The target is a RimJ/RimL family protein N-acetyltransferase from Bacteroidota.

Target sequence: MKSDNKLIQLRPLKHSDRTQLAKLANNKNIWDNLRDYIPYPYDENDADYFINLTLQEEPKQNFGITYNNELCGVIGVILQKDVYRKSGEIGYWIGEPYWGKGIATKAIELITTYGFNKLQLHRIYAGVFDYNTASIKVLEKNGFQPEGIFKNAIFKNEKLYDEHRFYKLNNQ

Starting minibinder: GFLSGEMTKEEREQLERAALSAIYYFTRRKGLDPPPISEEKLRGLVEEAYENASSMQEAKRIIRALIRAWIREYFGIQ

Every structure and binding outcome here comes from computation, not experiment.

## Step 1: Arg29 to His

Applied to the starting design, our first template, Arg29 to His is predicted to disfavor binding. Arg29, in binder helix 1, rests against target Leu53. The histidine variant yields no reliable bound structure, so its contacts cannot explain the loss. The template keeps arginine.

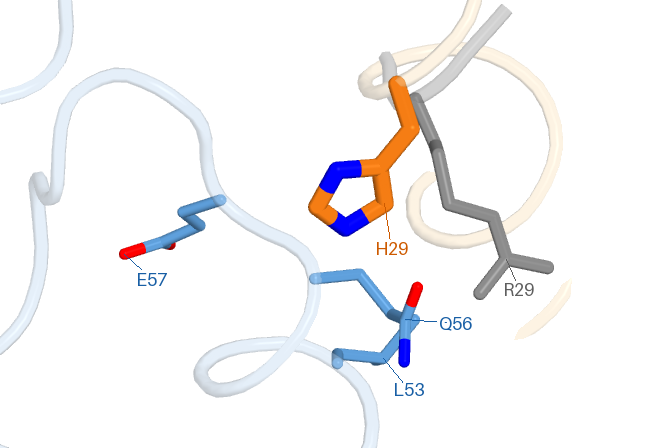
Arg29 (gray) to His (orange), overlaid on the template's pose, with target Leu53, Gln56 and Glu57 in blue. Throughout, dashed lines are the polar contacts of just the one model drawn; the text goes by what most predictions agree on, which may be fewer bonds.

## Step 2: Gln14 to His

One would expect the Gln14 to His variant to bind more weakly than the template. Gln14, in helix 1, lies against target Pro41. The variant cannot be placed with confidence, so a poor fit for the rigid ring is only a guess. Glutamine stays.

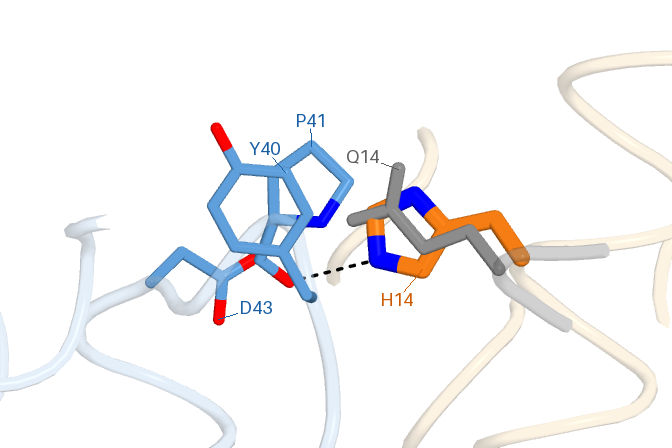
Gln14 to His, with target Tyr40, Pro41 and Asp43.

## Step 3: Tyr24 to Val

The Tyr24 to Val variant is predicted to bind better and becomes the template. Both side chains reach from helix 1 to target Tyr37, and the gains appear nearby: binder Tyr25 picks up target Tyr49, binder Arg28 hydrogen-bonds to target Tyr37, and binder Arg29 meets target Gln56. The smaller residue may let the helix settle more snugly.

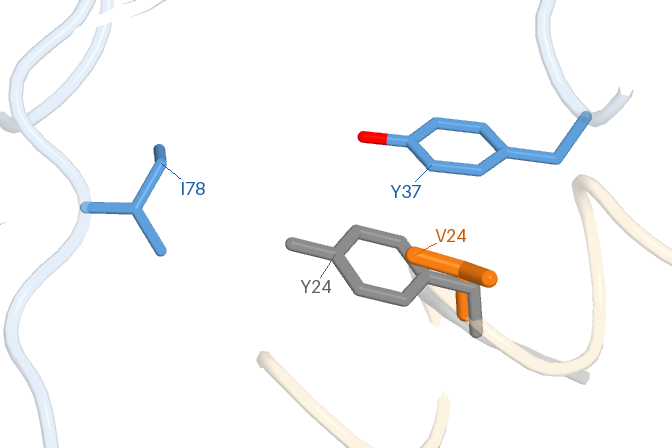
Tyr24 to Val, with target Tyr37 and Ile78.

## Step 4: Arg17 to Glu

In the model, Arg17 to Glu strongly disfavors binding. Arg17, in helix 1, leans on target Trp31 and hydrogen-bonds to the backbone of target Tyr40. The variant has no dependable pose, but a shorter, negative side chain that cannot donate a hydrogen bond plausibly does neither job. Arginine stays.

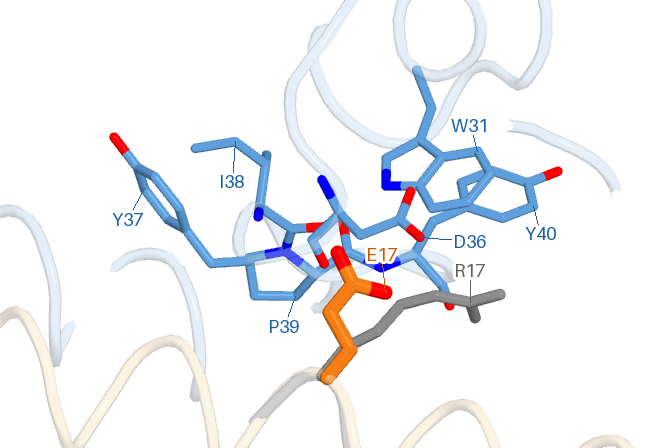
Arg17 to Glu, overlaid on the template's pose, with target Trp31 and Asp36 through Tyr40.

## Step 5: Arg68 to Glu

Expect the Arg68 to Glu variant to bind much more tightly than the template. Arg68, in helix 3, makes no lasting contact, whereas glutamate hydrogen-bonds to target Tyr49, whose hydroxyl is a natural partner for a carboxylate. Binder Ala22 now touches that tyrosine too, and binder Arg17 adds target Pro39, suggesting that both helices seat better. Glu68 is carried forward.

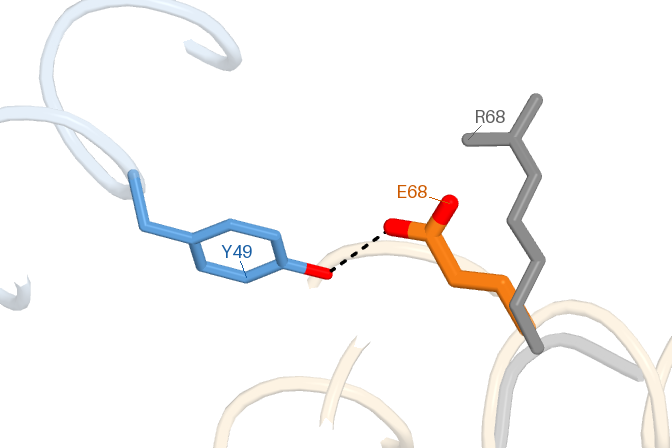
Arg68 to Glu, with target Tyr49.

## Step 6: Ala22 to Leu

The Ala22 to Leu variant binds far worse, going by the prediction. The methyl group of Ala22, in helix 1, already touches target Tyr49. Leucine may simply be too large for that space, though there is no trustworthy pose to confirm a clash. Alanine stays.

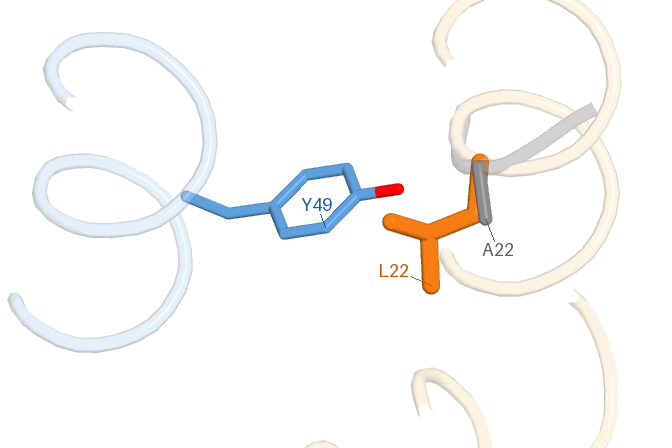
Ala22 to Leu, overlaid on the template's pose, with target Tyr49.

## Step 7: Tyr25 to Leu

Applied to the template, Tyr25 to Leu is computed to be roughly binding-neutral. Tyr25, in helix 1, spans target Tyr37, Tyr49, Phe50 and Leu53. Leucine keeps all but Tyr37, while binder Arg28 comes near the similarly charged target Arg35. An aliphatic side chain apparently covers this hydrophobic patch adequately, but with nothing gained, tyrosine stays.

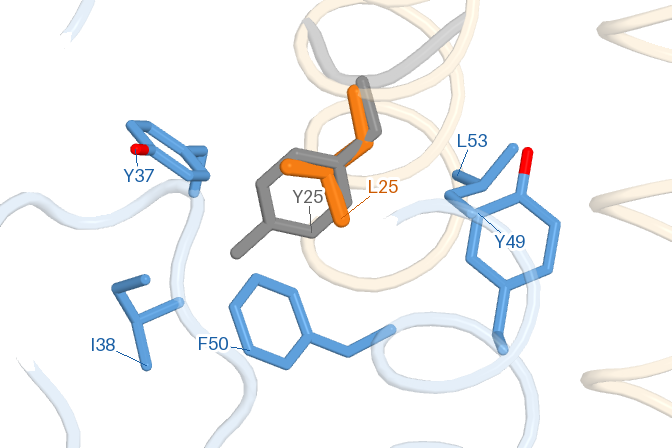
Tyr25 to Leu, with target Tyr37, Ile38, Tyr49, Phe50 and Leu53.

## Step 8: Lys60 to His

One would expect much weaker binding from Lys60 to His. Lys60, in helix 3, forms salt bridges with target Asp43 and Asp46. The variant's placement is uncertain, but histidine is shorter and mostly uncharged at neutral pH, so it is unlikely to serve this acidic pair. Lysine stays.

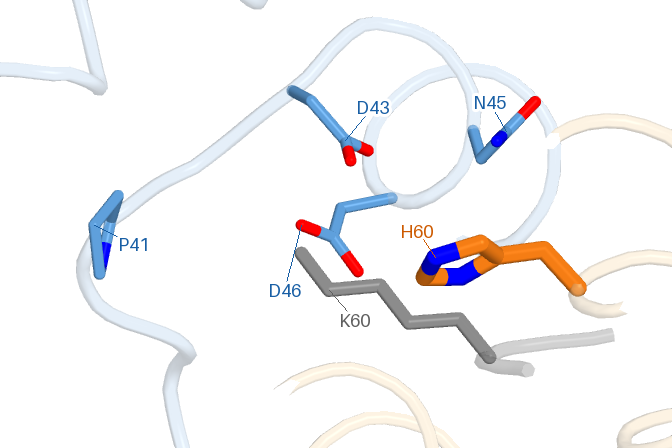
Lys60 to His, with target Pro41, Asp43, Asn45 and Asp46.

## Step 9: Tyr25 to His

The Tyr25 to His variant is predicted to bind far worse and is dropped. Histidine holds on to target Phe50 and Leu53 but loses Tyr37 and Tyr49. Leucine also gives up target Tyr37, at little cost, so the likelier problems are the missing Tyr49 contact and a polar ring in hydrophobic surroundings.

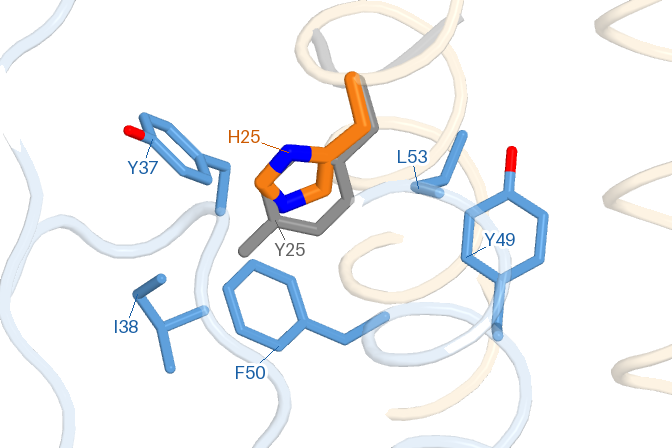
Tyr25 to His, with target Tyr37, Ile38, Tyr49, Phe50 and Leu53.

## Step 10: Arg17 to Lys

As modelled, Arg17 to Lys strongly disfavors binding. Arginine engages target Trp31, Pro39 and the Tyr40 backbone, while lysine only grazes Trp31 and Tyr40. Extra packing between binder Glu68 and target Tyr49 does not compensate. Positive charge alone seems insufficient without arginine's reach and flat guanidinium group, and the template is unchanged.

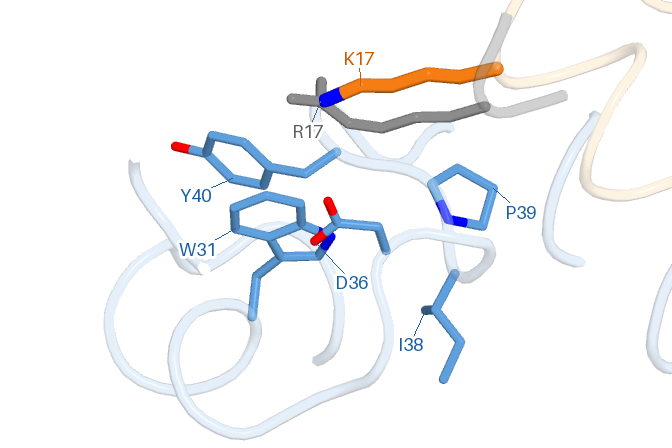
Arg17 to Lys, with target Trp31, Asp36, Ile38, Pro39 and Tyr40.

## Step 11: Lys60 to Leu

The Lys60 to Leu variant is expected to bind much more weakly than the template. No convincing complex emerges, and leucine cannot form salt bridges with target Asp43 and Asp46. Taken with the histidine result, this suggests a need for positive charge on a long side chain. Lysine again stays.

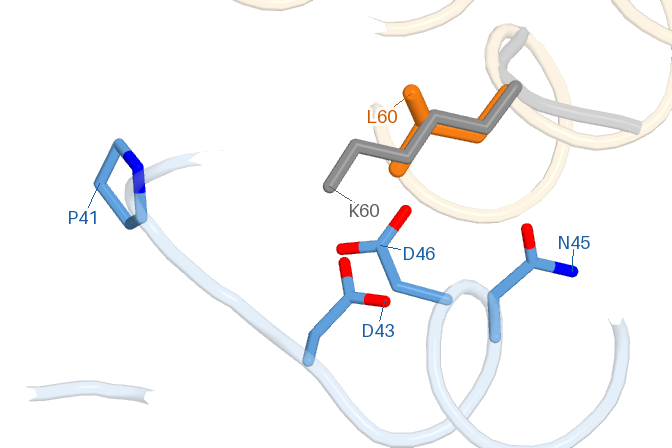
Lys60 to Leu, overlaid on the template's pose, with target Pro41, Asp43, Asn45 and Asp46.

## Step 12: Val24 to Trp

The Val24 to Trp variant binds far worse in the calculation. Tryptophan keeps the contact with target Tyr37 and adds a hydrogen bond to it, and binder Arg28 gains one to the backbone of target Leu79. However, binder Arg17 loses target Pro39, and binder Ala22 loses target Tyr49. As with tyrosine here, a bulky ring may hold helix 1 out of position. Valine stays.

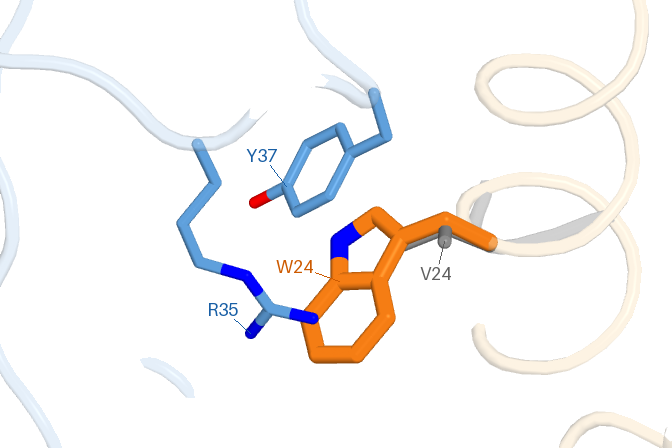
Val24 to Trp, with target Arg35 and Tyr37.

## Step 13: Arg29 to Ala

Applied to the template, Arg29 to Ala is predicted to strongly favor binding, and it is carried forward. Alanine still touches target Leu53 but gives up arginine's packing and hydrogen bond with target Gln56. Target Lys81 also loses a hydrogen bond to the backbone of binder Leu32 and a salt bridge to binder Asp33.

In exchange, binder Ser21, Phe26 and Glu68 gain packing against target Tyr37, Leu53 and Tyr49, respectively. Since histidine fares worse than arginine in step 1, the benefit plausibly comes from small size allowing a closer fit, more than from removing the charge.

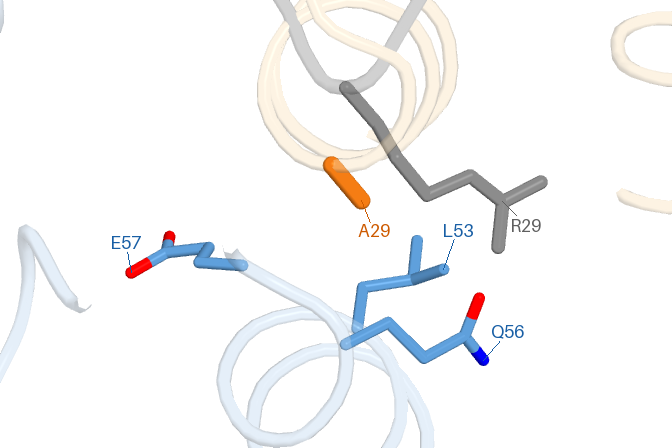
Arg29 to Ala, with target Leu53, Gln56 and Glu57.

## Step 14: Arg64 to Phe

One would expect the Arg64 to Phe variant to bind much more weakly. Arg64, in helix 3, forms a salt bridge with target Asp46 and lies against target Tyr49. Phenylalanine keeps only the latter. Binder Arg17 and Ser21 also lose packing on the target's Tyr37 to Pro39 stretch, and binder Glu13 approaches the similarly charged target Glu158. New contacts from binder Ser21 and Arg28 apparently cannot offset this, and arginine stays.

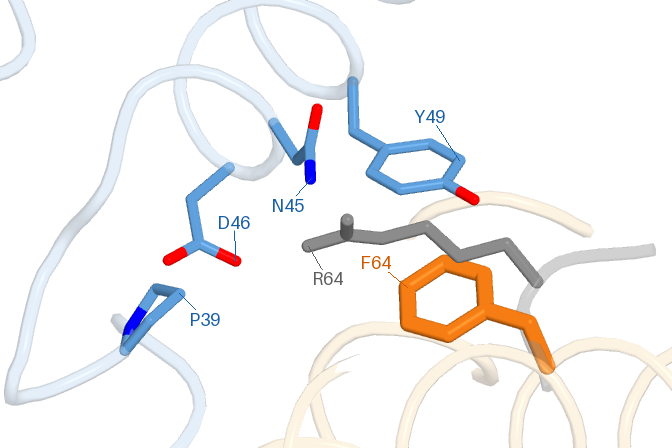
Arg64 to Phe, with target Pro39, Asn45, Asp46 and Tyr49.

## Step 15: Arg17 to Leu

The Arg17 to Leu variant is computed to bind far worse and is discarded. Leucine touches target Asp36 in place of Trp31, Pro39 and the Tyr40 backbone. Binder Ser21 and Lys60 lose packing too, although binder Arg28 gains a hydrogen bond to target Tyr37. Hydrophobic bulk appears to be no substitute for the guanidinium group.

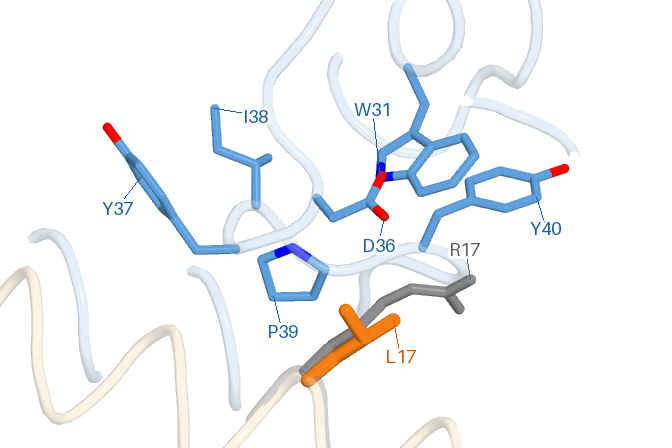
Arg17 to Leu, with target Trp31 and Asp36 through Tyr40.

## Step 16: Arg28 to Ser

On this template, Arg28 to Ser is predicted to disfavor binding. Arg28 extends from helix 1 to target Gln61 and Ile78, which serine hardly reaches. The loss probably reflects side-chain length, and arginine stays.

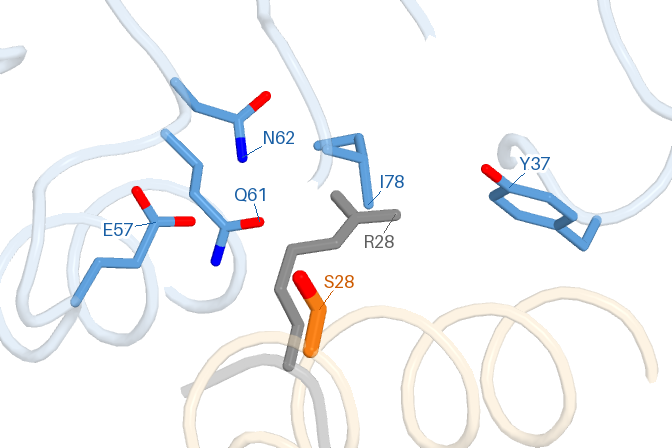
Arg28 to Ser, with target Tyr37, Glu57, Gln61, Asn62 and Ile78.

## What this target wants

The best design of the series combines Tyr24 to Val, Arg68 to Glu and Arg29 to Ala. Its interface is modelled with confidence, and it is predicted to bind far better than the start.

Final sequence: GFLSGEMTKEEREQLERAALSAIVYFTRAKGLDPPPISEEKLRGLVEEAYENASSMQEAKRIIRALIEAWIREYFGIQ

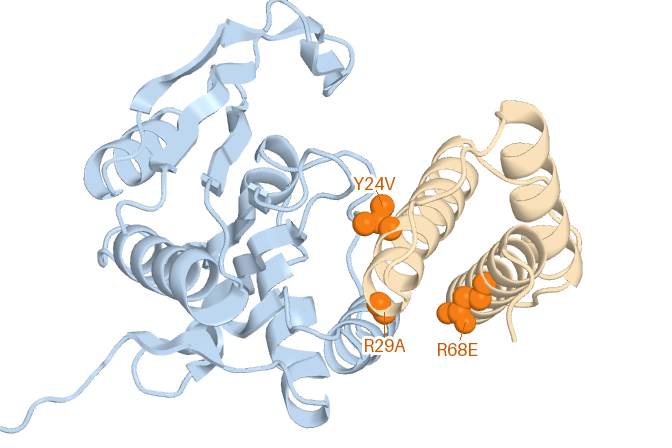
The final complex, with the target pale blue, the binder pale orange and the substituted Val24, Ala29 and Glu68 as orange spheres.

On binder helix 1, the predictions favor arginine at 17, against target Trp31, Pro39 and the Tyr40 backbone, where glutamate, lysine and leucine all fall far short. Position 25 wants a sizeable hydrophobic side chain, tyrosine or leucine, over target Tyr49, Phe50 and Leu53. Around it they favor small residues, with alanine at binder positions 22 and 29 and valine at 24. Glutamine is preferred to histidine at 14, and arginine to serine at 28.

On binder helix 3, they favor Lys60 facing target Asp43 and Asp46, Arg64 pairing with that same Asp46, and Glu68 accepting a hydrogen bond from target Tyr49.

For predicted affinity, avoid bulk at binder positions 22, 24 and 29, histidine at 25, and loss of positive charge at 60 or 64. Judge each substitution across the whole interface, since a new hydrogen bond can come with poorer packing elsewhere, and giving one up can come with a better overall fit.